Q: What is the target, and where is the site?

A: It is a bacterial Knr4/Smi1-like domain-containing protein. The site spans a helical surface and neighbouring strands and loops, mixing acidic, aromatic and nonpolar residues. All structures and binding changes here are computed, and none is confirmed by measurement.

Q: The target sequence is: MSVNIEKIIQLQKRLNVIFPQLYFDFLCEIEDGDVFEVEGSGICIYSCSDLEERNQTYQINEFEPNYFLIGQDGDLGYFVKTDSPDDNSIFSNDLGALGSLEMKKEANDIFDFAKGILLIDR

The starting 65-residue minibinder is: QYRFAAYHFVRHVLRRPYPDPEVRLVSAEPIPGRKRWFNLDLEVYDGGRLVERYTLREPGRRVRR

The predicted pose of the binder on its target:
């Protein structure tokens, strides 16, 4: 079942965040209640229903207040920026090292990311 | 097959200052109706002594193959 757009809007209001537009669009397109699996990898992308709990579990607002956790591959987390709504980039960081390591840009947007089209850097 | 990345949980997520920590995964039970979501039972040892237990909800990491 796809997510109701109003649910995403209410989540943004409740969490006081603005999602990048392409990430918002992606959330509207995927099945709510399960993870979206990036084919050929261990990466999962959360659906709308899990976003608040996932960000609470890893204390993202405390350690990385300008980012929002959108997926993971084990202990490697994936993020969008919340302070730059025109920046659709996807970032990664070690969930055990939040606040200590620099974010790494992985993809230009969530749709490239979901297809496994990643930036090859370092 | 799935694996779980619970080893960083104690030092970074829970902010516990254990000098010799070890996290052990006791069980991983599928959550009914949820693809790739598991309830994990974790035990934390410090210097070989059990100091904490947790239940944590986590998605499983897909193992290649």
């Amino acid at each position: 079942m796809s997510v109701n757009i109003e649910k995403i809007i209410q989540l943004q209001k409740r969490l006081n965040v603005i999602f990048p537009q392409l990430y918002f669009d992606f959330l509207c397109e995927i099945e709510d209640g399960d993870v979206f699996e990036v084919e050929g990898s261990g990466i999962c992308i959360y659906s709308c229903s899990d976003l608040e709990e996932r960000n609470q579990t890893y204390q993202i607002n405390e350690f990385e207040p300008n980012y929002f956790l959108i997926g993971q591959d084990g202990d490697l987390g994936y993020f969008v920026k919340t302070d730059s709504p025109d920046d659709n980039s996807i970032f990664s960081n070690d969930l055990g090292a939040l606040g200590s390591l620099e974010m790494k840009k992985e993809a230009n947007d969530i749709f490239d990311f979901a297809k496994g089209i990643l930036l090859i850097d370092r | 097959q799935y694996r779980f990345a619970a080893y960083h949980f104690v030092r970074h997520v829970l902010r516990r200052p254990y000098p010799d920590p070890e996290v052990r995964l006791v069980s991983a039970e599928p959550i009914p109706g949820r693809k790739r979501w598991f309830n994990l039972d974790l035990e934390v040892y410090d210097g070989g002594r059990l100091v904490e237990r947790y239940t944590l909800r986590e998605p499983g990491r897909r193992v290649r193959r």

What comes of mutating the binder from R to N at position 34, R to E at 57 and R to N at 62?

A: Predicted binding is much weaker, with no reliable placement of the binder. In the parent sequence these arginines form salt bridges to target D50, E53 and E37. Losing positive charge beside acids may hurt, but no single mutation can be blamed.

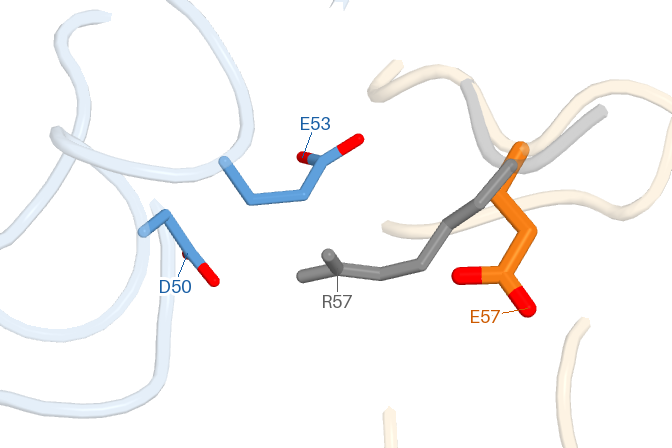
R to E at position 57 near target D50 and E53, with old side chains gray, new ones orange and target residues blue throughout. Each close-up shows one of several predicted models, with close polar atoms joined by dashes; the text counts only contacts that most of the models share.

Q: And R to Y at position 61?

A: It is predicted to be neutral, so the parent sequence stays. The loop arginine pairs with target D73 and touches G74, whereas tyrosine finds no lasting partner. The binder shifts, and its H8 leaves target D75. These losses do not explain the unchanged outcome.

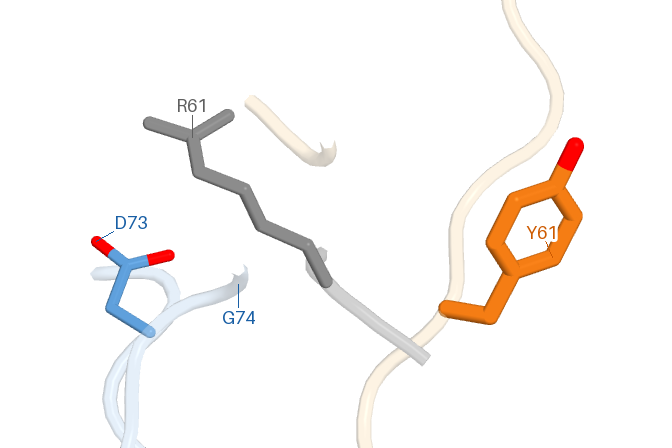
R to Y at position 61, near target D73 and G74.

Q: What about Y to F at position 7, P to K at 59 and R to I at 61?

A: The mutant is far less likely to bind, by the model, and has no dependable pose. Binder Y7 has no steady contact, but P59, in the third strand, rests against target C44 and Q72. A charge there may fit poorly, and isoleucine cannot pair with target D73, though the effects are inseparable.

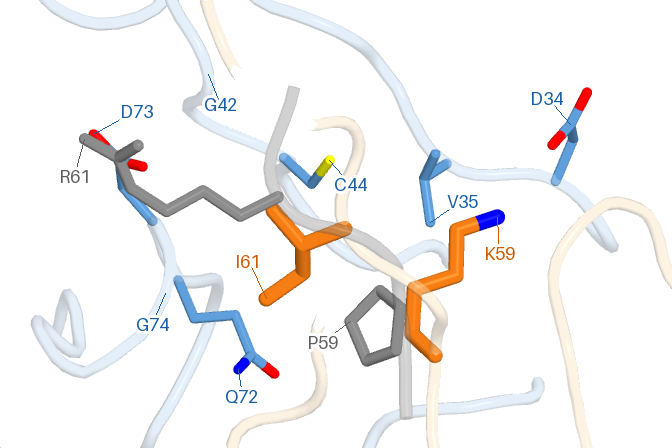
P to K at position 59 and R to I at 61, near target C44, Q72 and D73.

Q: R to G at position 57?

A: This is predicted to be harmless, without displacing the parent sequence. Salt bridges to target D50 and E53 vanish, while the backbone hydrogen bond to target R54 survives. This strand's backbone may matter more here than the side chain.

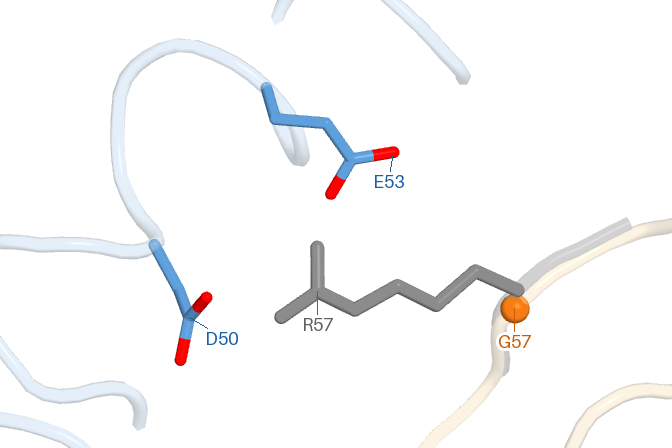
R to G at position 57, near target D50 and E53.

Q: How about L to A at position 14, E to D at 58 and P to L at 59?

A: The modelled interface improves, and this mutant becomes the parent sequence. Position 14 has no steady contact either way. Binder D58 keeps glutamate's salt bridge to target R54 and hydrogen bonds to Y58 and Q72. Binder L59 trades target C44 for V35 and Y46, plausible partners for leucine. The binder's helix gains contacts with target Y58 and F63 and loses some with G74 and D75. No mutation earns the credit alone.

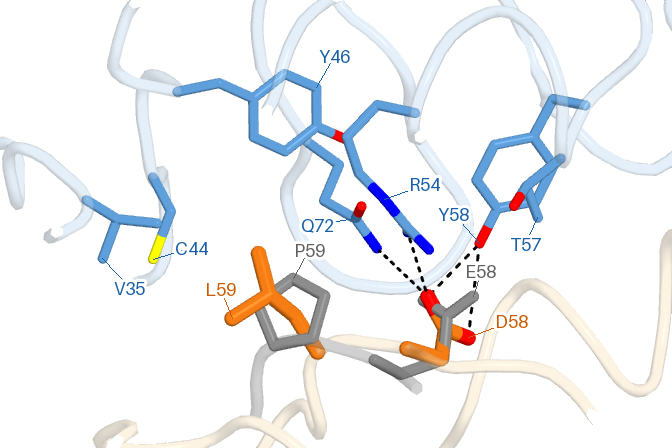
E to D at position 58 and P to L at 59, near target V35, Y46, R54, Y58 and Q72.

Q: A to K at position 5, R to L at 57 and L to M at 59?

A: Together they are predicted to be strongly deleterious, leaving the pose uncertain. Lysine may crowd target Y58, which the helix's A5 touches. The mutant also removes binder R57's charge pairing with target D50 and reshapes the side chain facing V35 and Y46. Any of these could contribute.

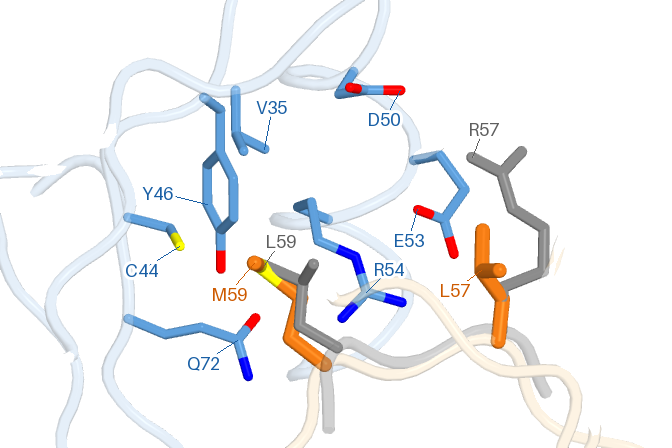
R to L at position 57 and L to M at 59, near target V35, Y46, D50 and R54.

Q: What of A to K at position 6, F to Y at 9 and W to N at 37?

A: Predicted binding is far weaker, and no convincing complex emerges. Binder A6 hydrogen-bonds through its backbone to target Y58, F9 touches target Y58, Q59 and F63, and the second strand's W37 covers target D50 and R54. Crowding at the helix or losing the broad ring could each be responsible.

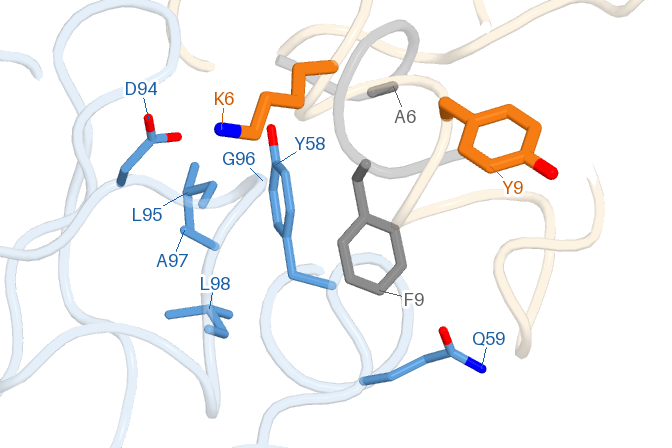
A to K at position 6 and F to Y at 9, near target Y58 and Q59.

Q: L to A at position 59?

A: It is predicted to be very harmful, with the binder's placement unresolved. Alanine is probably too short to fill the space leucine occupies against target V35, Y46 and Q72.

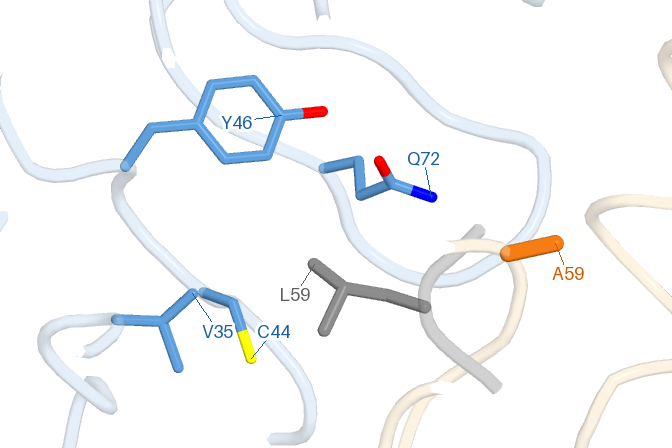
L to A at position 59, overlaid on the parent's pose, near target V35, Y46 and Q72.

Q: F to L at position 9?

A: The modelled interface deteriorates. Leucine touches target T57 and Y58 but gives up phenylalanine's contacts with Q59 and F63. A flat ring seems better suited to this aromatic patch.

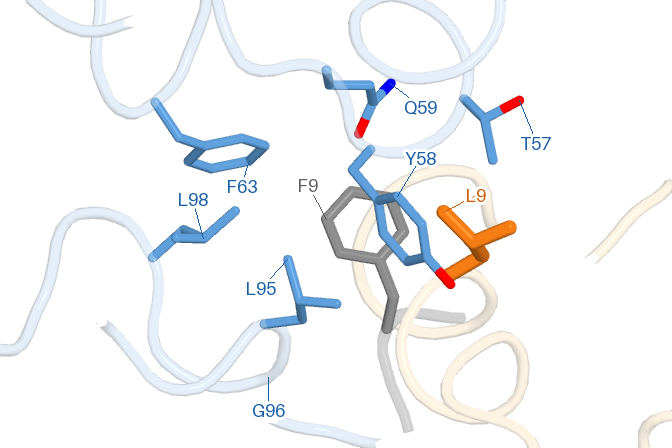
F to L at position 9, near target T57, Y58, Q59 and F63.

Q: L to F at position 59?

A: By the model, binding is much less likely, and no pose is trustworthy. The rigid ring may not fit where leucine meets target V35, Y46 and Q72. Given the alanine result, size and shape appear to matter beyond being nonpolar.

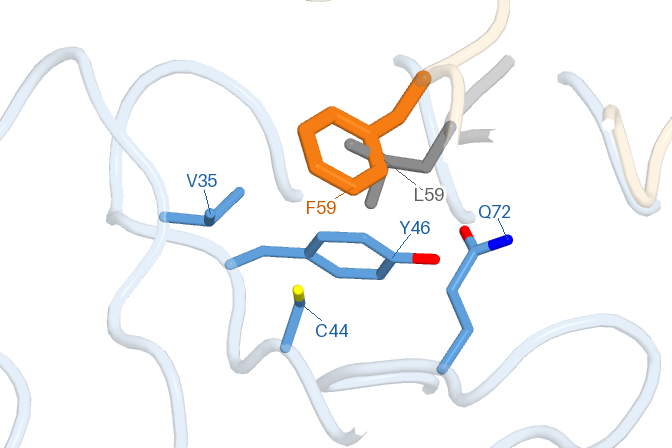
L to F at position 59, near target V35, Y46 and Q72.

Q: D to W at position 58?

A: This is predicted to be severely deleterious, with no clear binding arrangement. Aspartate pairs with target R54 and hydrogen-bonds to target Y58 and Q72. Tryptophan removes the charge and adds bulk, probably disrupting that network.

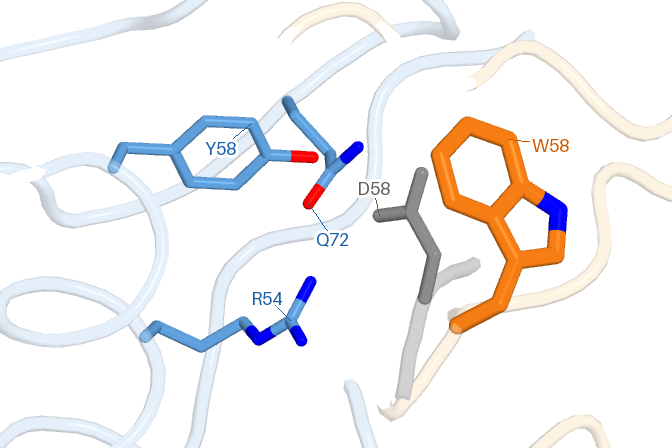
D to W at position 58, near target R54, Y58 and Q72.

Q: What about F to M at position 9, R to P at 16 and R to H at 34?

A: Predicted binding is weaker. Methionine, like leucine, touches target T57 and Y58 but misses Q59 and F63. Proline loses arginine's contact with target F63 and may distort the helix. Binder H34 exchanges a salt bridge to target D50 for a hydrogen bond to target G33's backbone. Their separate costs are unknown.

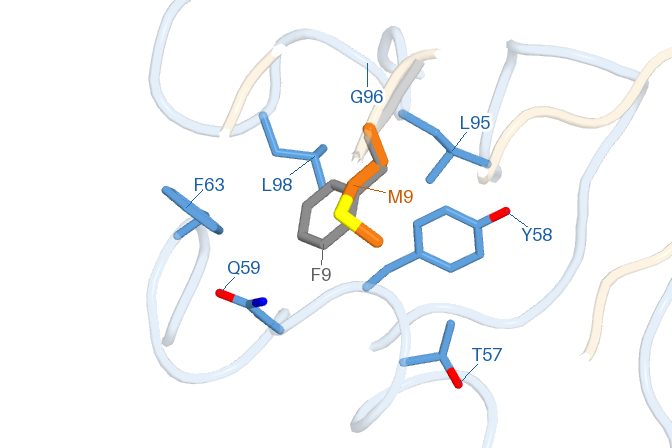
F to M at position 9, near target T57, Y58, Q59 and F63.

Q: W to Y at position 37?

A: The mutation is predicted to be harmful. Tyrosine still covers target D50 and R54, adding a hydrogen bond to D50 and contact with V35, while binder H12 loses some contact with target G96. The local contacts do not explain the decline; tryptophan's larger surface may matter.

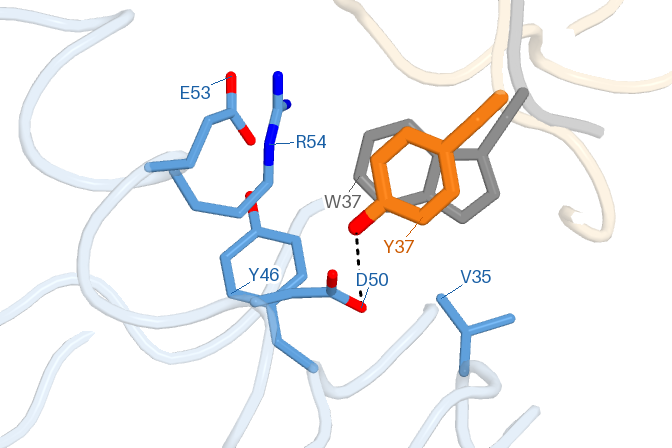
W to Y at position 37, near target V35, D50 and R54.

Q: F to H at position 9?

A: It is predicted to be highly beneficial and gives a new parent sequence. Histidine preserves the ring contacts with target Y58 and F63 and adds a hydrogen bond to Q59, which phenylalanine only touches. Binder A6 also settles against target Y58. A compact polar ring apparently satisfies both kinds of neighbour.

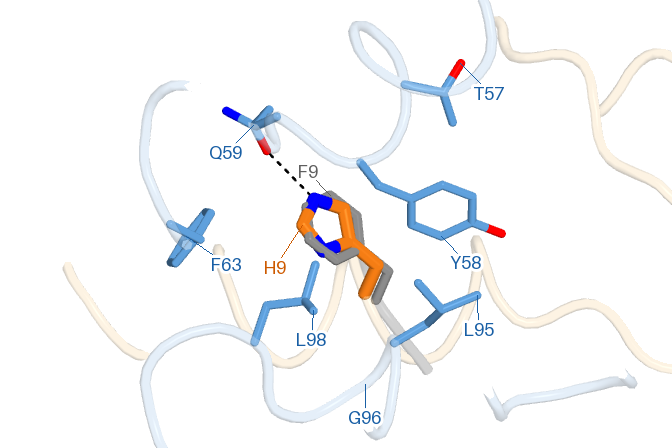
F to H at position 9, near target Y58, Q59 and F63.

Q: V to R at position 10?

A: Predicted binding is much weaker, and the pose is indeterminate. This helix valine has no steady target contact, so contacts offer no explanation. A long, charged side chain might disturb the binder's own fold.

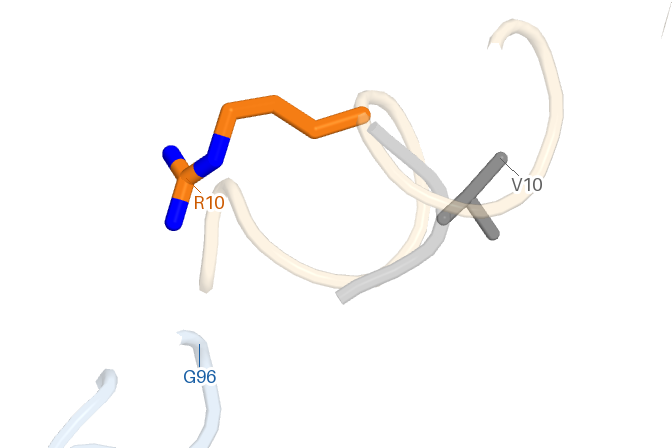
V to R at position 10, shown with target G96.

Q: R to K at position 61?

A: This is predicted to be helpful and is carried forward. In the current parent sequence, arginine only touches target G74. Lysine keeps that contact and forms a salt bridge with D73, perhaps because its smaller tip fits more readily. Binder L56 also gains contact with target T57.

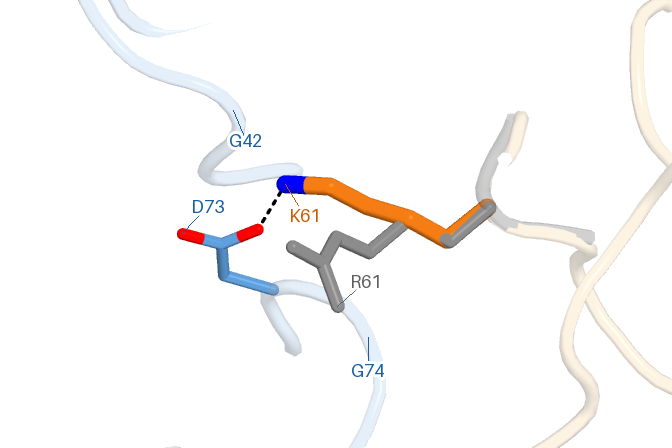
R to K at position 61, near target D73 and G74.

Q: K to Y at position 61?

A: The modelled interface deteriorates sharply. Tyrosine touches target C44, Q72, D73 and G74 and hydrogen-bonds to Q72, but the salt bridge goes. The binder shifts, taking its A5 away from target Y58 and L95. Tyrosine is neutral in the starting design, so its cost probably depends on the arrangement it displaces.

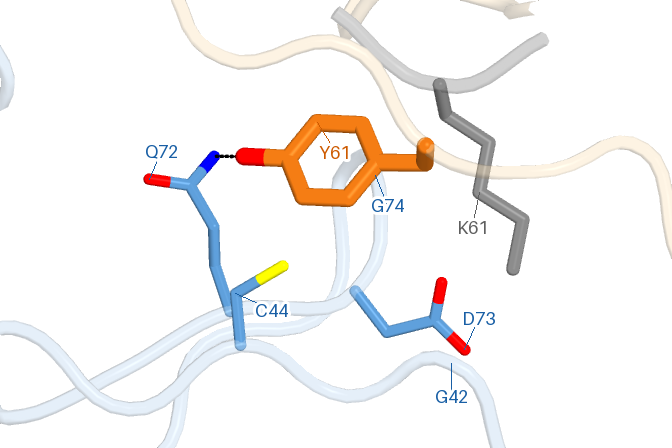
K to Y at position 61, near target C44, Q72, D73 and G74.

Q: Which design is best overall?

A: The one with H9, A14, D58, L59 and K61, whose predicted binding is much stronger than the start's: QYRFAAYHHVRHVARRPYPDPEVRLVSAEPIPGRKRWFNLDLEVYDGGRLVERYTLRDLGKRVRR

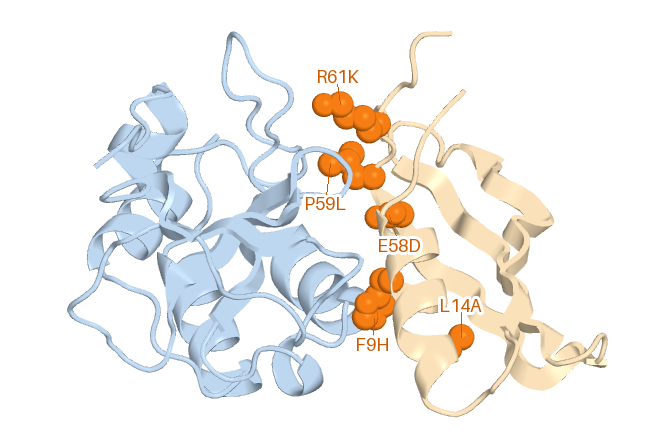
The final complex, with target pale blue, binder pale orange and side chains differing from the start as orange spheres.

Q: What does this target want from a binder?

A: The predictions favor a compact polar ring, histidine, at binder position 9, against target Y58, Q59 and F63. They favor tryptophan at 37 over target D50 and R54, an acid at 58 for target R54, leucine at 59 beside target Q72, and lysine at 61 for target D73. Position 57 appears to contribute mainly through its backbone.

They disfavor leucine or methionine at 9, arginine at 10, tyrosine at 37, tryptophan at 58, alanine or phenylalanine at 59, and tyrosine replacing lysine at 61. Keeping 5 and 6 small and 34 positive looks prudent, though that evidence comes only from combined mutations.